Interviewer: The target is a Poly polymerase protein from Salinisphaera, possibly just one domain of it: MSAPSLLIKDHMREVMVTFRPDTDVLRAVHLLLENGVSGAPVTDRLGNIVGFLSEKDVMGIALEAGYYADTAGTIDRLMSKKIVTVDAEDSIVQAARIFRDSSMKTLPVMLNGRLAGMLTRRDVLRAFERQR

The starting design is an 89-residue minibinder: MEEIELKIGENEFILEISKGENLFIAYVYAKLSEEDSVRLAIVHFVDGKPSVPGLDKESIKEMKNKKELAKAIKKAIEILKKIYEEEKR

Modelled complex:
Amino acid sequence: MSAPSLLIKDHMREVMVTFRPDTDVLRAVHLLLENGVSGAPVTDRLGNIVGFLSEKDVMGIALEAGYYADTAGTIDRLMSKKIVTVDAEDSIVQAARIFRDSSMKTLPVMLNGRLAGMLTRRDVLRAFERQR
Amino acid sequence: MEEIELKIGENEFILEISKGENLFIAYVYAKLSEEDSVRLAIVHFVDGKPSVPGLDKESIKEMKNKKELAKAIKKAIEILKKIYEEEKR
């Protein structure tokens, strides 16, 4: 292709962080911060997406007093089970609509029903900027 | 989706290959028993080049000889490259 692509696969990122439902909440917060991501998929041991955990989902921990021993359980009770994804072979325009119409900052990218990558609002904006 | 079984030293691996248009992905699993497998890595192959593998650090801790994962990833990349070259023809 002689012009820059608007296909999600050409702008998506590696999956840098995933969680398990039994991941410790404080560890999940650490990993979100360490990797500079606003959220990450929660998967089973086979990599199937079973949820999504965002900075928003864990924000309540930051508001509670102490080091939150009684709220320091696992992320399965905090994670969103309503999972929004995009397909690697779809257009960036579809991702843009989802980002416009929701509070999502990052989206799991799927290929043939399996987790393939991640896409952020910045990735979409960068893709459009390169189209000018 | 193609599935390839590998035995490397003490570990058994399963490679699952997923194909899209000009996008090929290998999912690398450790087979821990006949009924227990865990995903260790995701390898992309886009525009004739492999990506840095996405590693599942928690799952890798469950492996016995971690250096064998590198060999499984190398084999996955070789398979993806061959598939890319055949599809490019």

Where do they meet?

Designer: The binder's strands lie against a mostly hydrophobic target patch around V15, L111, L115 and A116, bordered by R114 and the R45 to G47 loop. All structures and binding effects here are computed, not measured. Each step edits the incumbent, the best design so far.

Interviewer: The first edit is I42H, in binder strand 4, where isoleucine rests against target V15. Is predicted binding better, or not?

Designer: It's far worse, with no reliable pose. A polar ring probably suits this hydrophobic spot poorly.

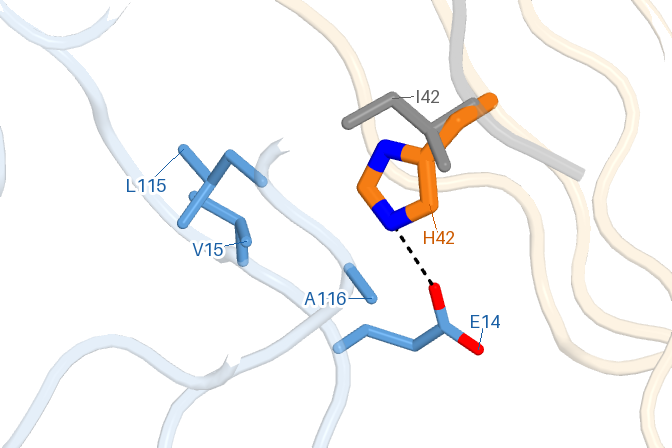
I42H near target V15, L115 and A116, with the old side chain gray, the new one orange and target residues blue. The close-ups each come from a single predicted structure, whose polar contacts are dashed; only those that persist from model to model count as bonds in the text.

Interviewer: Next are E16M and L23V. E16, in strand 2, forms a salt bridge with target R114, and L23, in strand 3, touches target K9, M12 and L111. Is this variant predicted to bind better?

Designer: No, worse. Methionine only grazes R114, and valine keeps just K9. Either the lost charge pair or the shorter reach could be responsible.

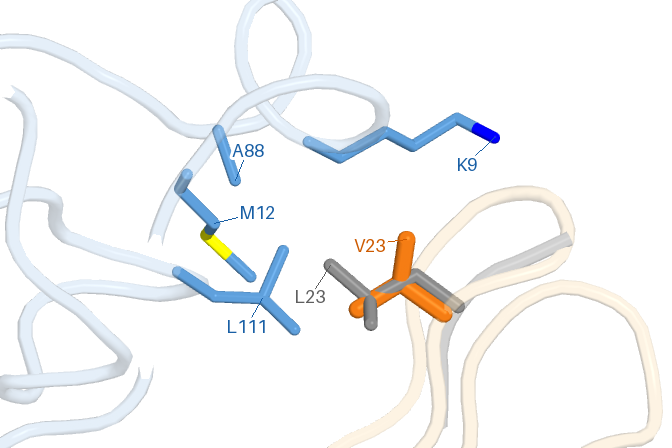
L23V near target K9, M12 and L111.

Interviewer: Now Y27W with R39Q. Y27, in strand 3, lies against target R114 and hydrogen-bonds to the L115 backbone. R39, in strand 4, pairs backbones with target R45 and touches G47. Does this beat the incumbent?

Designer: Yes, it's the better predicted binder, and both edits carry forward. Those contacts persist, while W27 adds target A116 and Q39 adds L46, though some hydrogen bonds to N112 and K9 go. A broader ring and less positive charge near R45 may both help.

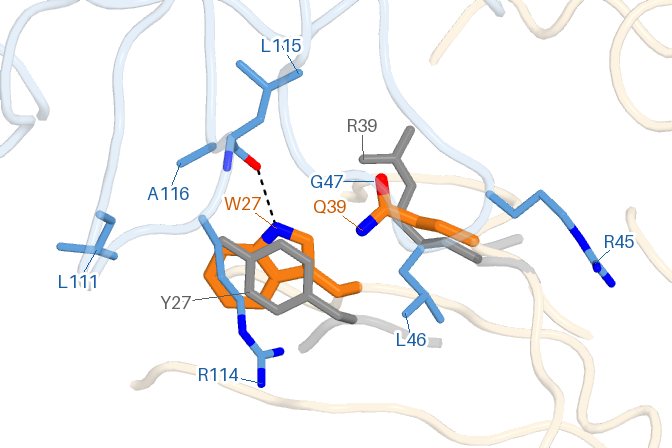
Y27W and R39Q with target R45 to G47, L111 and R114 to A116.

Interviewer: Take L32H and Q39M. L32, in strand 3, skims target R45, while Q39 holds R45's backbone, L46 and G47. Is binding expected to improve?

Designer: No, it worsens. H32 still only skims R45, and M39 loses L46. That loss may matter, but neither edit is isolated.

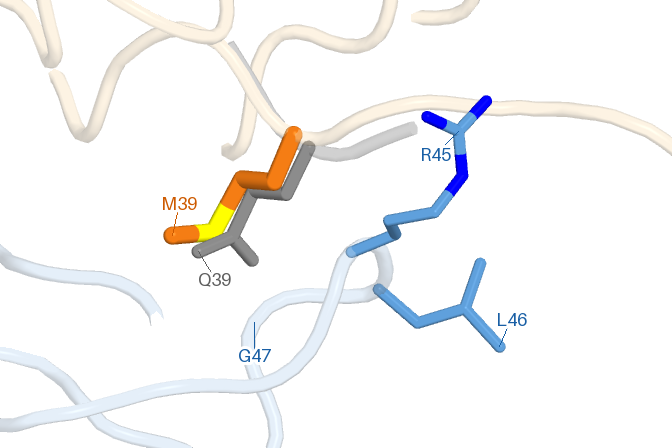
Q39M beside target R45, L46 and G47.

Interviewer: What about D56R and E58K? Loop residue D56 has no lasting target contact, and E58, in helix 1, just brushes target R27. Is the prediction better?

Designer: Far worse, without a dependable pose. Turning both acids into bases near target R20 and R27 plausibly causes repulsion.

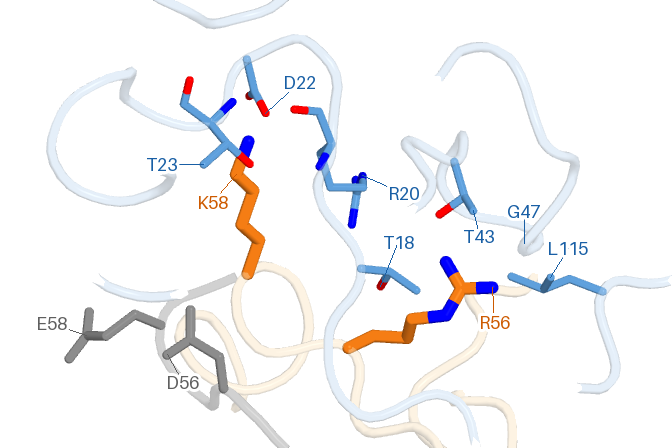
D56R and E58K laid onto the earlier design's pose, near target T18, R20 and D22.

Interviewer: And E58Q alone, at that faint contact with target R27? Is it the stronger binder in the model?

Designer: No, the weaker. Glutamine touches target R20 and hydrogen-bonds to D22, yet the negative charge may be worth more near these arginines.

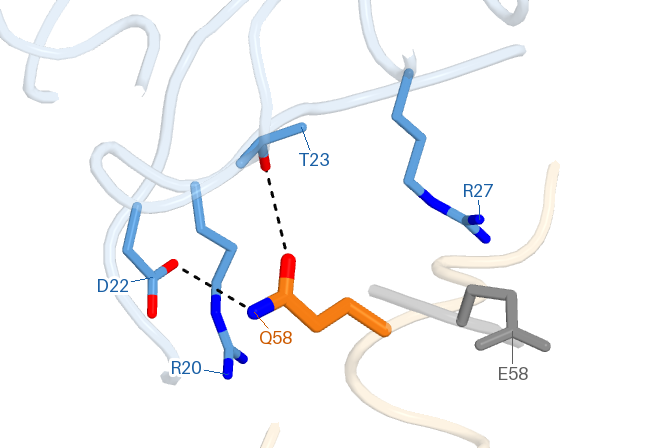
E58Q among target R20, D22, T23 and R27.

Interviewer: Q39Y replaces the glutamine lying along target R45, L46 and G47. Does predicted binding improve, or not?

Designer: It's far worse. Tyrosine keeps those contacts, but binder V38 and E62 lose target R45, and binder I42 loses L115. The ring may be accommodated at its neighbors' expense.

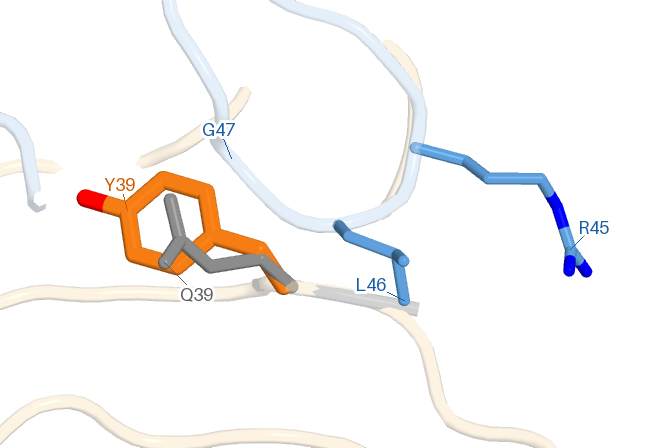
Q39Y against target R45, L46 and G47.

Interviewer: Then Q39L with E58K, changing that same glutamine and the acid grazing target R27. Is this predicted to be better?

Designer: No, worse. Leucine preserves the loop contacts, and lysine finds no steady partner. Losing the acid fits the E58Q result, though leucine could contribute.

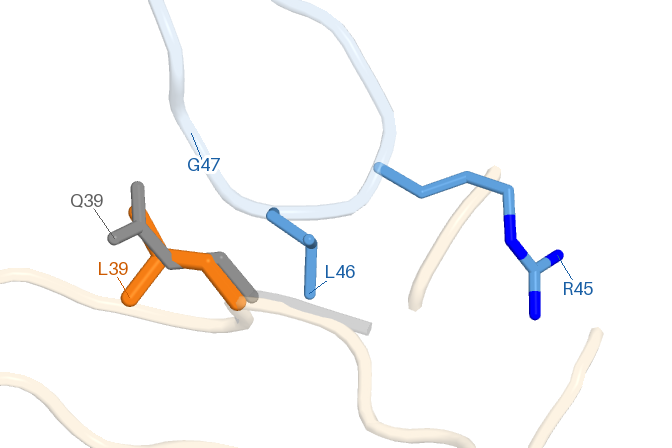
Q39L beside target R45, L46 and G47.

Interviewer: V38A shortens a strand 4 residue resting on target R45. Does it outdo the incumbent?

Designer: No, it's a poorer predicted binder. Alanine still touches R45, but presumably covers less of the arginine's hydrocarbon stem.

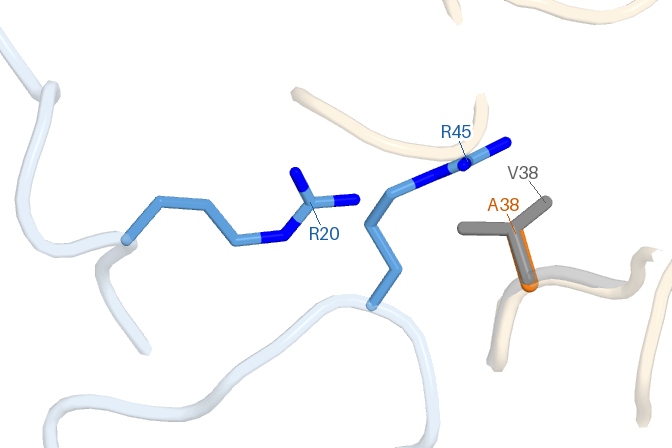
V38A near target R20 and R45.

Interviewer: Now Q39W and V52Y. Q39 lines the target's R45 loop, and V52, in a binder loop, brushes target E14. Better in the prediction, or not?

Designer: Far worse. W39 also reaches target T18, while Y52 holds nothing steadily. Binder W27 loses A116, and V38 and E62 lose R45. That echoes Q39Y, though V52Y may share the blame.

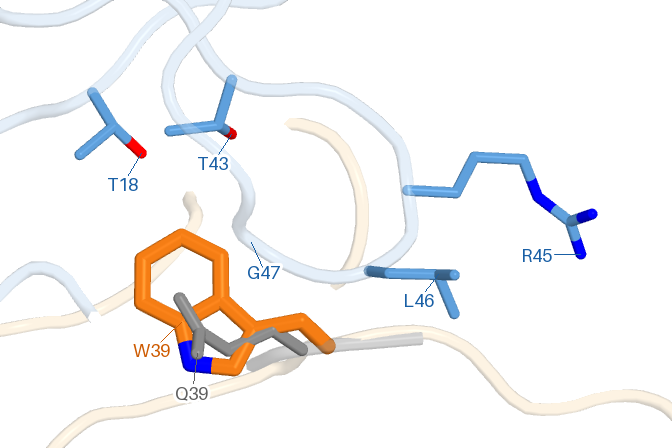
Q39W with target T18, T43 and R45 to G47.

Interviewer: Is Q39F, at the same site along target R45 to G47, predicted to bind better?

Designer: No, comparably, so glutamine stays. Phenylalanine keeps the loop contacts, and binder V38 loses R45, but E62's salt bridge survives. So a ring can fit, and keeping that bridge may distinguish it from tyrosine and tryptophan.

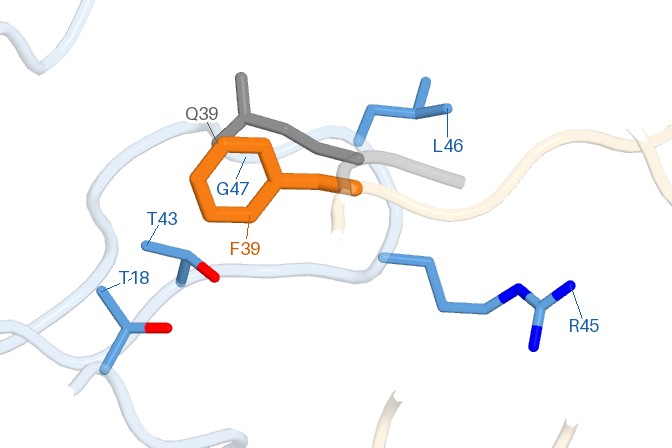
Q39F with target T18, T43 and R45 to G47.

Interviewer: G54Y changes a loop glycine that scarcely meets target M16. Does the model prefer it?

Designer: Yes, it's the better predicted binder and becomes the incumbent. Tyrosine lies along target V15, M16, V17 and T18, hydrogen-bonding to T18. Covering that stretch apparently outweighs binder I42 slipping off L115.

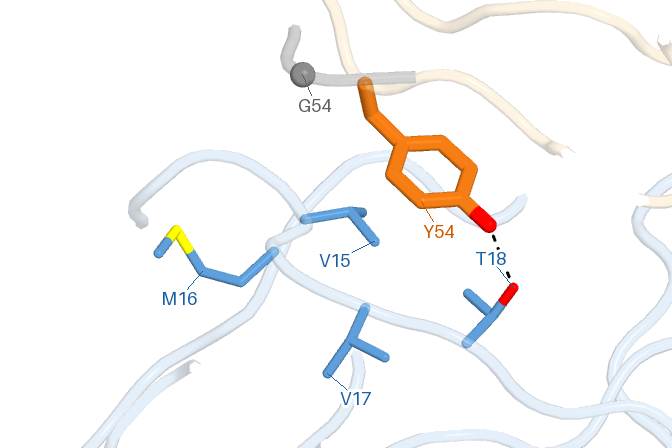
G54Y along target V15 to T18, with the old binder laid onto the new pose.

Interviewer: Next come E2K in strand 1 and G20S in strand 2. Neither original residue has a steady target contact. Is predicted binding better, or not?

Designer: Better, and both carry forward. S20 touches target K9 and hydrogen-bonds to E89, while binder E21 gains a salt bridge with K9. K2 has no steady partner, so serine is the likelier cause, though it isn't tested alone.

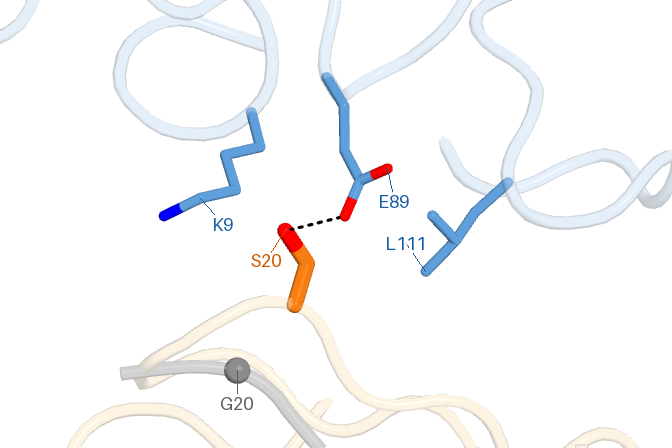
G20S near target K9, E89 and L111.

Interviewer: Consider E16D with I42V. E16 pairs with target R114, and I42 now only brushes target V15 and L115. Is this predicted to bind better?

Designer: No, worse. Aspartate keeps the salt bridge, but V42 loses touch, and binder I25 and Y54 lose L111 and V15 respectively. The smaller valine may loosen the hydrophobic center.

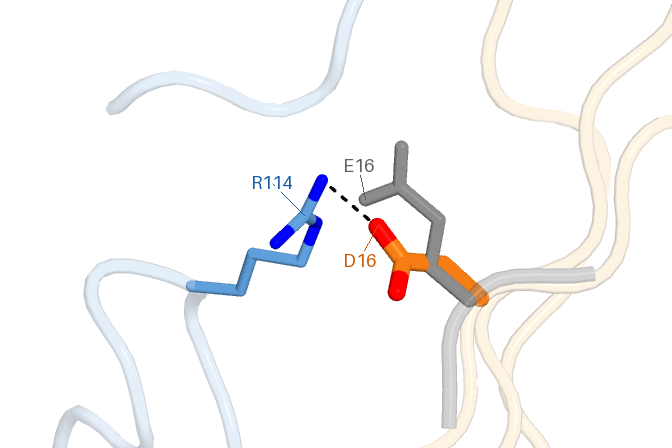
E16D beside target R114.

Interviewer: Y29R replaces a strand 3 tyrosine that rests on target L46 and hydrogen-bonds to R114. Does it beat the incumbent?

Designer: No, it's a far poorer predicted binder. Both contacts vanish, and the new arginine sits close to R114, where like charges probably repel.

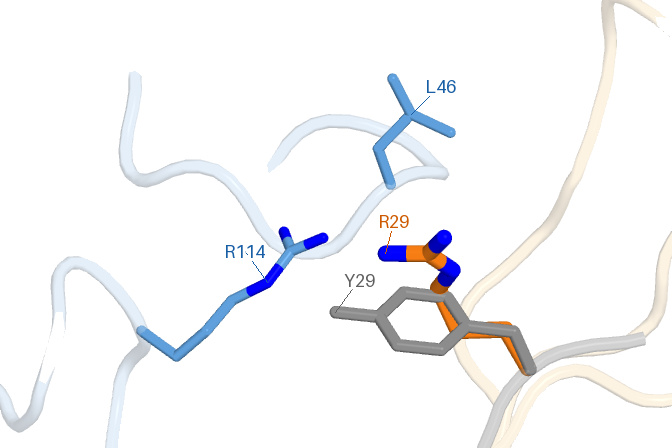
Y29R near target L46 and R114.

Interviewer: How about E16G with S59E? E16 has its bridge to target R114, and S59, in helix 1, hydrogen-bonds to target R20. Is binding expected to improve?

Designer: No, it declines. E59 bridges to R20 and R45, but binder D56 and D36 lose their bridges to those arginines. G16 loses R114, although binder E3 picks it up. The acids may simply trade partners, and glycine may weaken the strand.

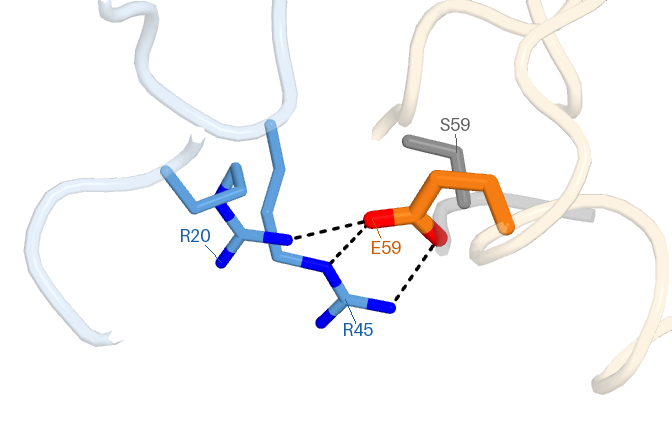
S59E between target R20 and R45.

Interviewer: Then S18G and V38I. S18, in strand 2, touches target L111 and hydrogen-bonds to N112, while V38 rests on R45. Is the prediction better?

Designer: No, comparable, so neither is kept. Glycine barely reaches its partners, and isoleucine maintains the R45 contact. Both may be tolerated, or their effects may cancel.

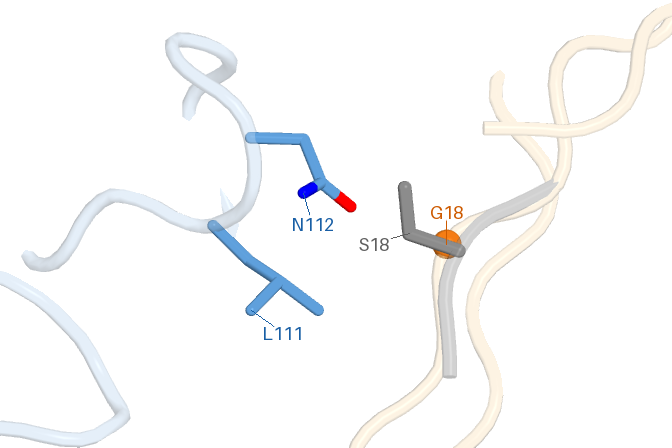
S18G near target L111 and N112.

Interviewer: Take S20E with Q39L. S20 touches target K9 and hydrogen-bonds to E89, and Q39 lines the R45 loop. Is this the stronger binder in the model?

Designer: No, it's far weaker, and no trustworthy pose emerges. The earlier L39 variant kept its pose, so I suspect the new glutamate, placed against the like charge of E89.

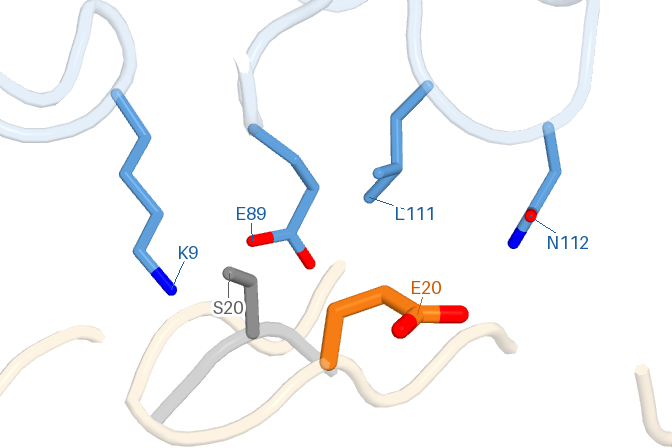
S20E near target K9, E89, L111 and N112.

Interviewer: Now M1H with E16D. M1, at the binder's tip, touches target N112 and R114, and E16 bridges to R114. Is predicted binding better, or not?

Designer: About the same, so the incumbent stays. H1 keeps only N112, and D16 retains the bridge. Aspartate seems acceptable, which points to I42V in the earlier pairing, unless histidine compensates here.

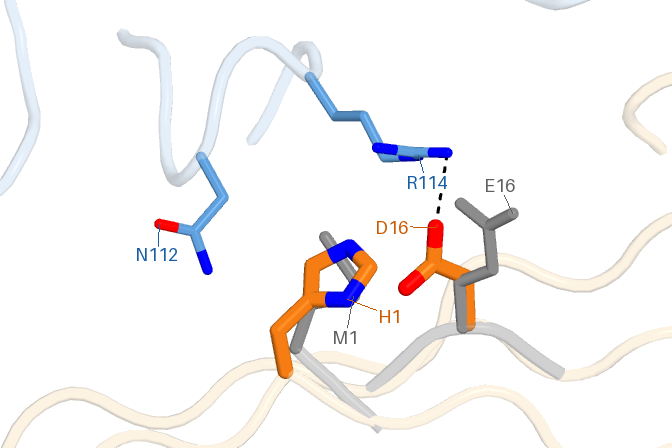
M1H and E16D beside target N112 and R114.

Interviewer: Which design comes out best overall?

Designer: The one carrying E2K, G20S, Y27W, R39Q and G54Y. It has a confident modelled interface and is predicted to bind far better than the start: MKEIELKIGENEFILEISKSENLFIAWVYAKLSEEDSVQLAIVHFVDGKPSVPYLDKESIKEMKNKKELAKAIKKAIEILKKIYEEEKR

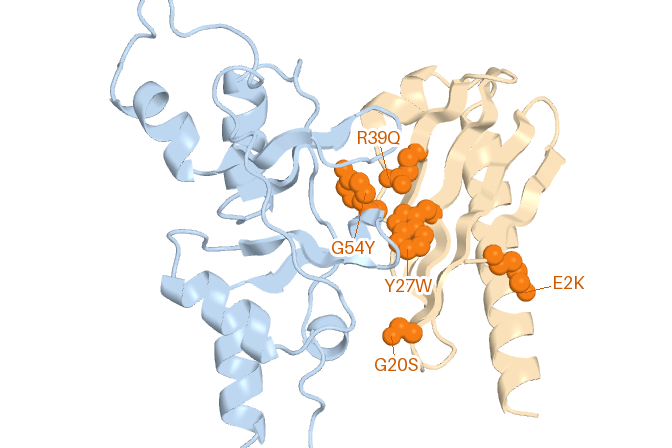
The final complex, with the target pale blue, the binder pale orange and side chains that differ from the start as orange spheres.

Interviewer: So what does this target want from a binder?

Designer: The predictions favor broad hydrophobic coverage with well-placed hydrogen bonds. Binder I25 and W27 cover the target's L111 and A116 patch, Y29 spans L46 and R114, and Y54 lies along V15 to T18. Isoleucine is preferred at binder position 42, and valine or isoleucine at 38. Position 39 pairs backbones with target R45 and suits glutamine or phenylalanine, while a small polar serine at 20 suits target K9 and E89.

Around the edge, they favor binder acids facing target bases: position 16 toward R114, 21 toward K9, 36 and 62 toward R45, 56 toward R20, and 58 near R27. They disfavor positive charge near those arginines, histidine at 42, tyrosine at 39, and probably tryptophan at 39 or an acid at 20. A new contact helps little if it displaces the ones around it.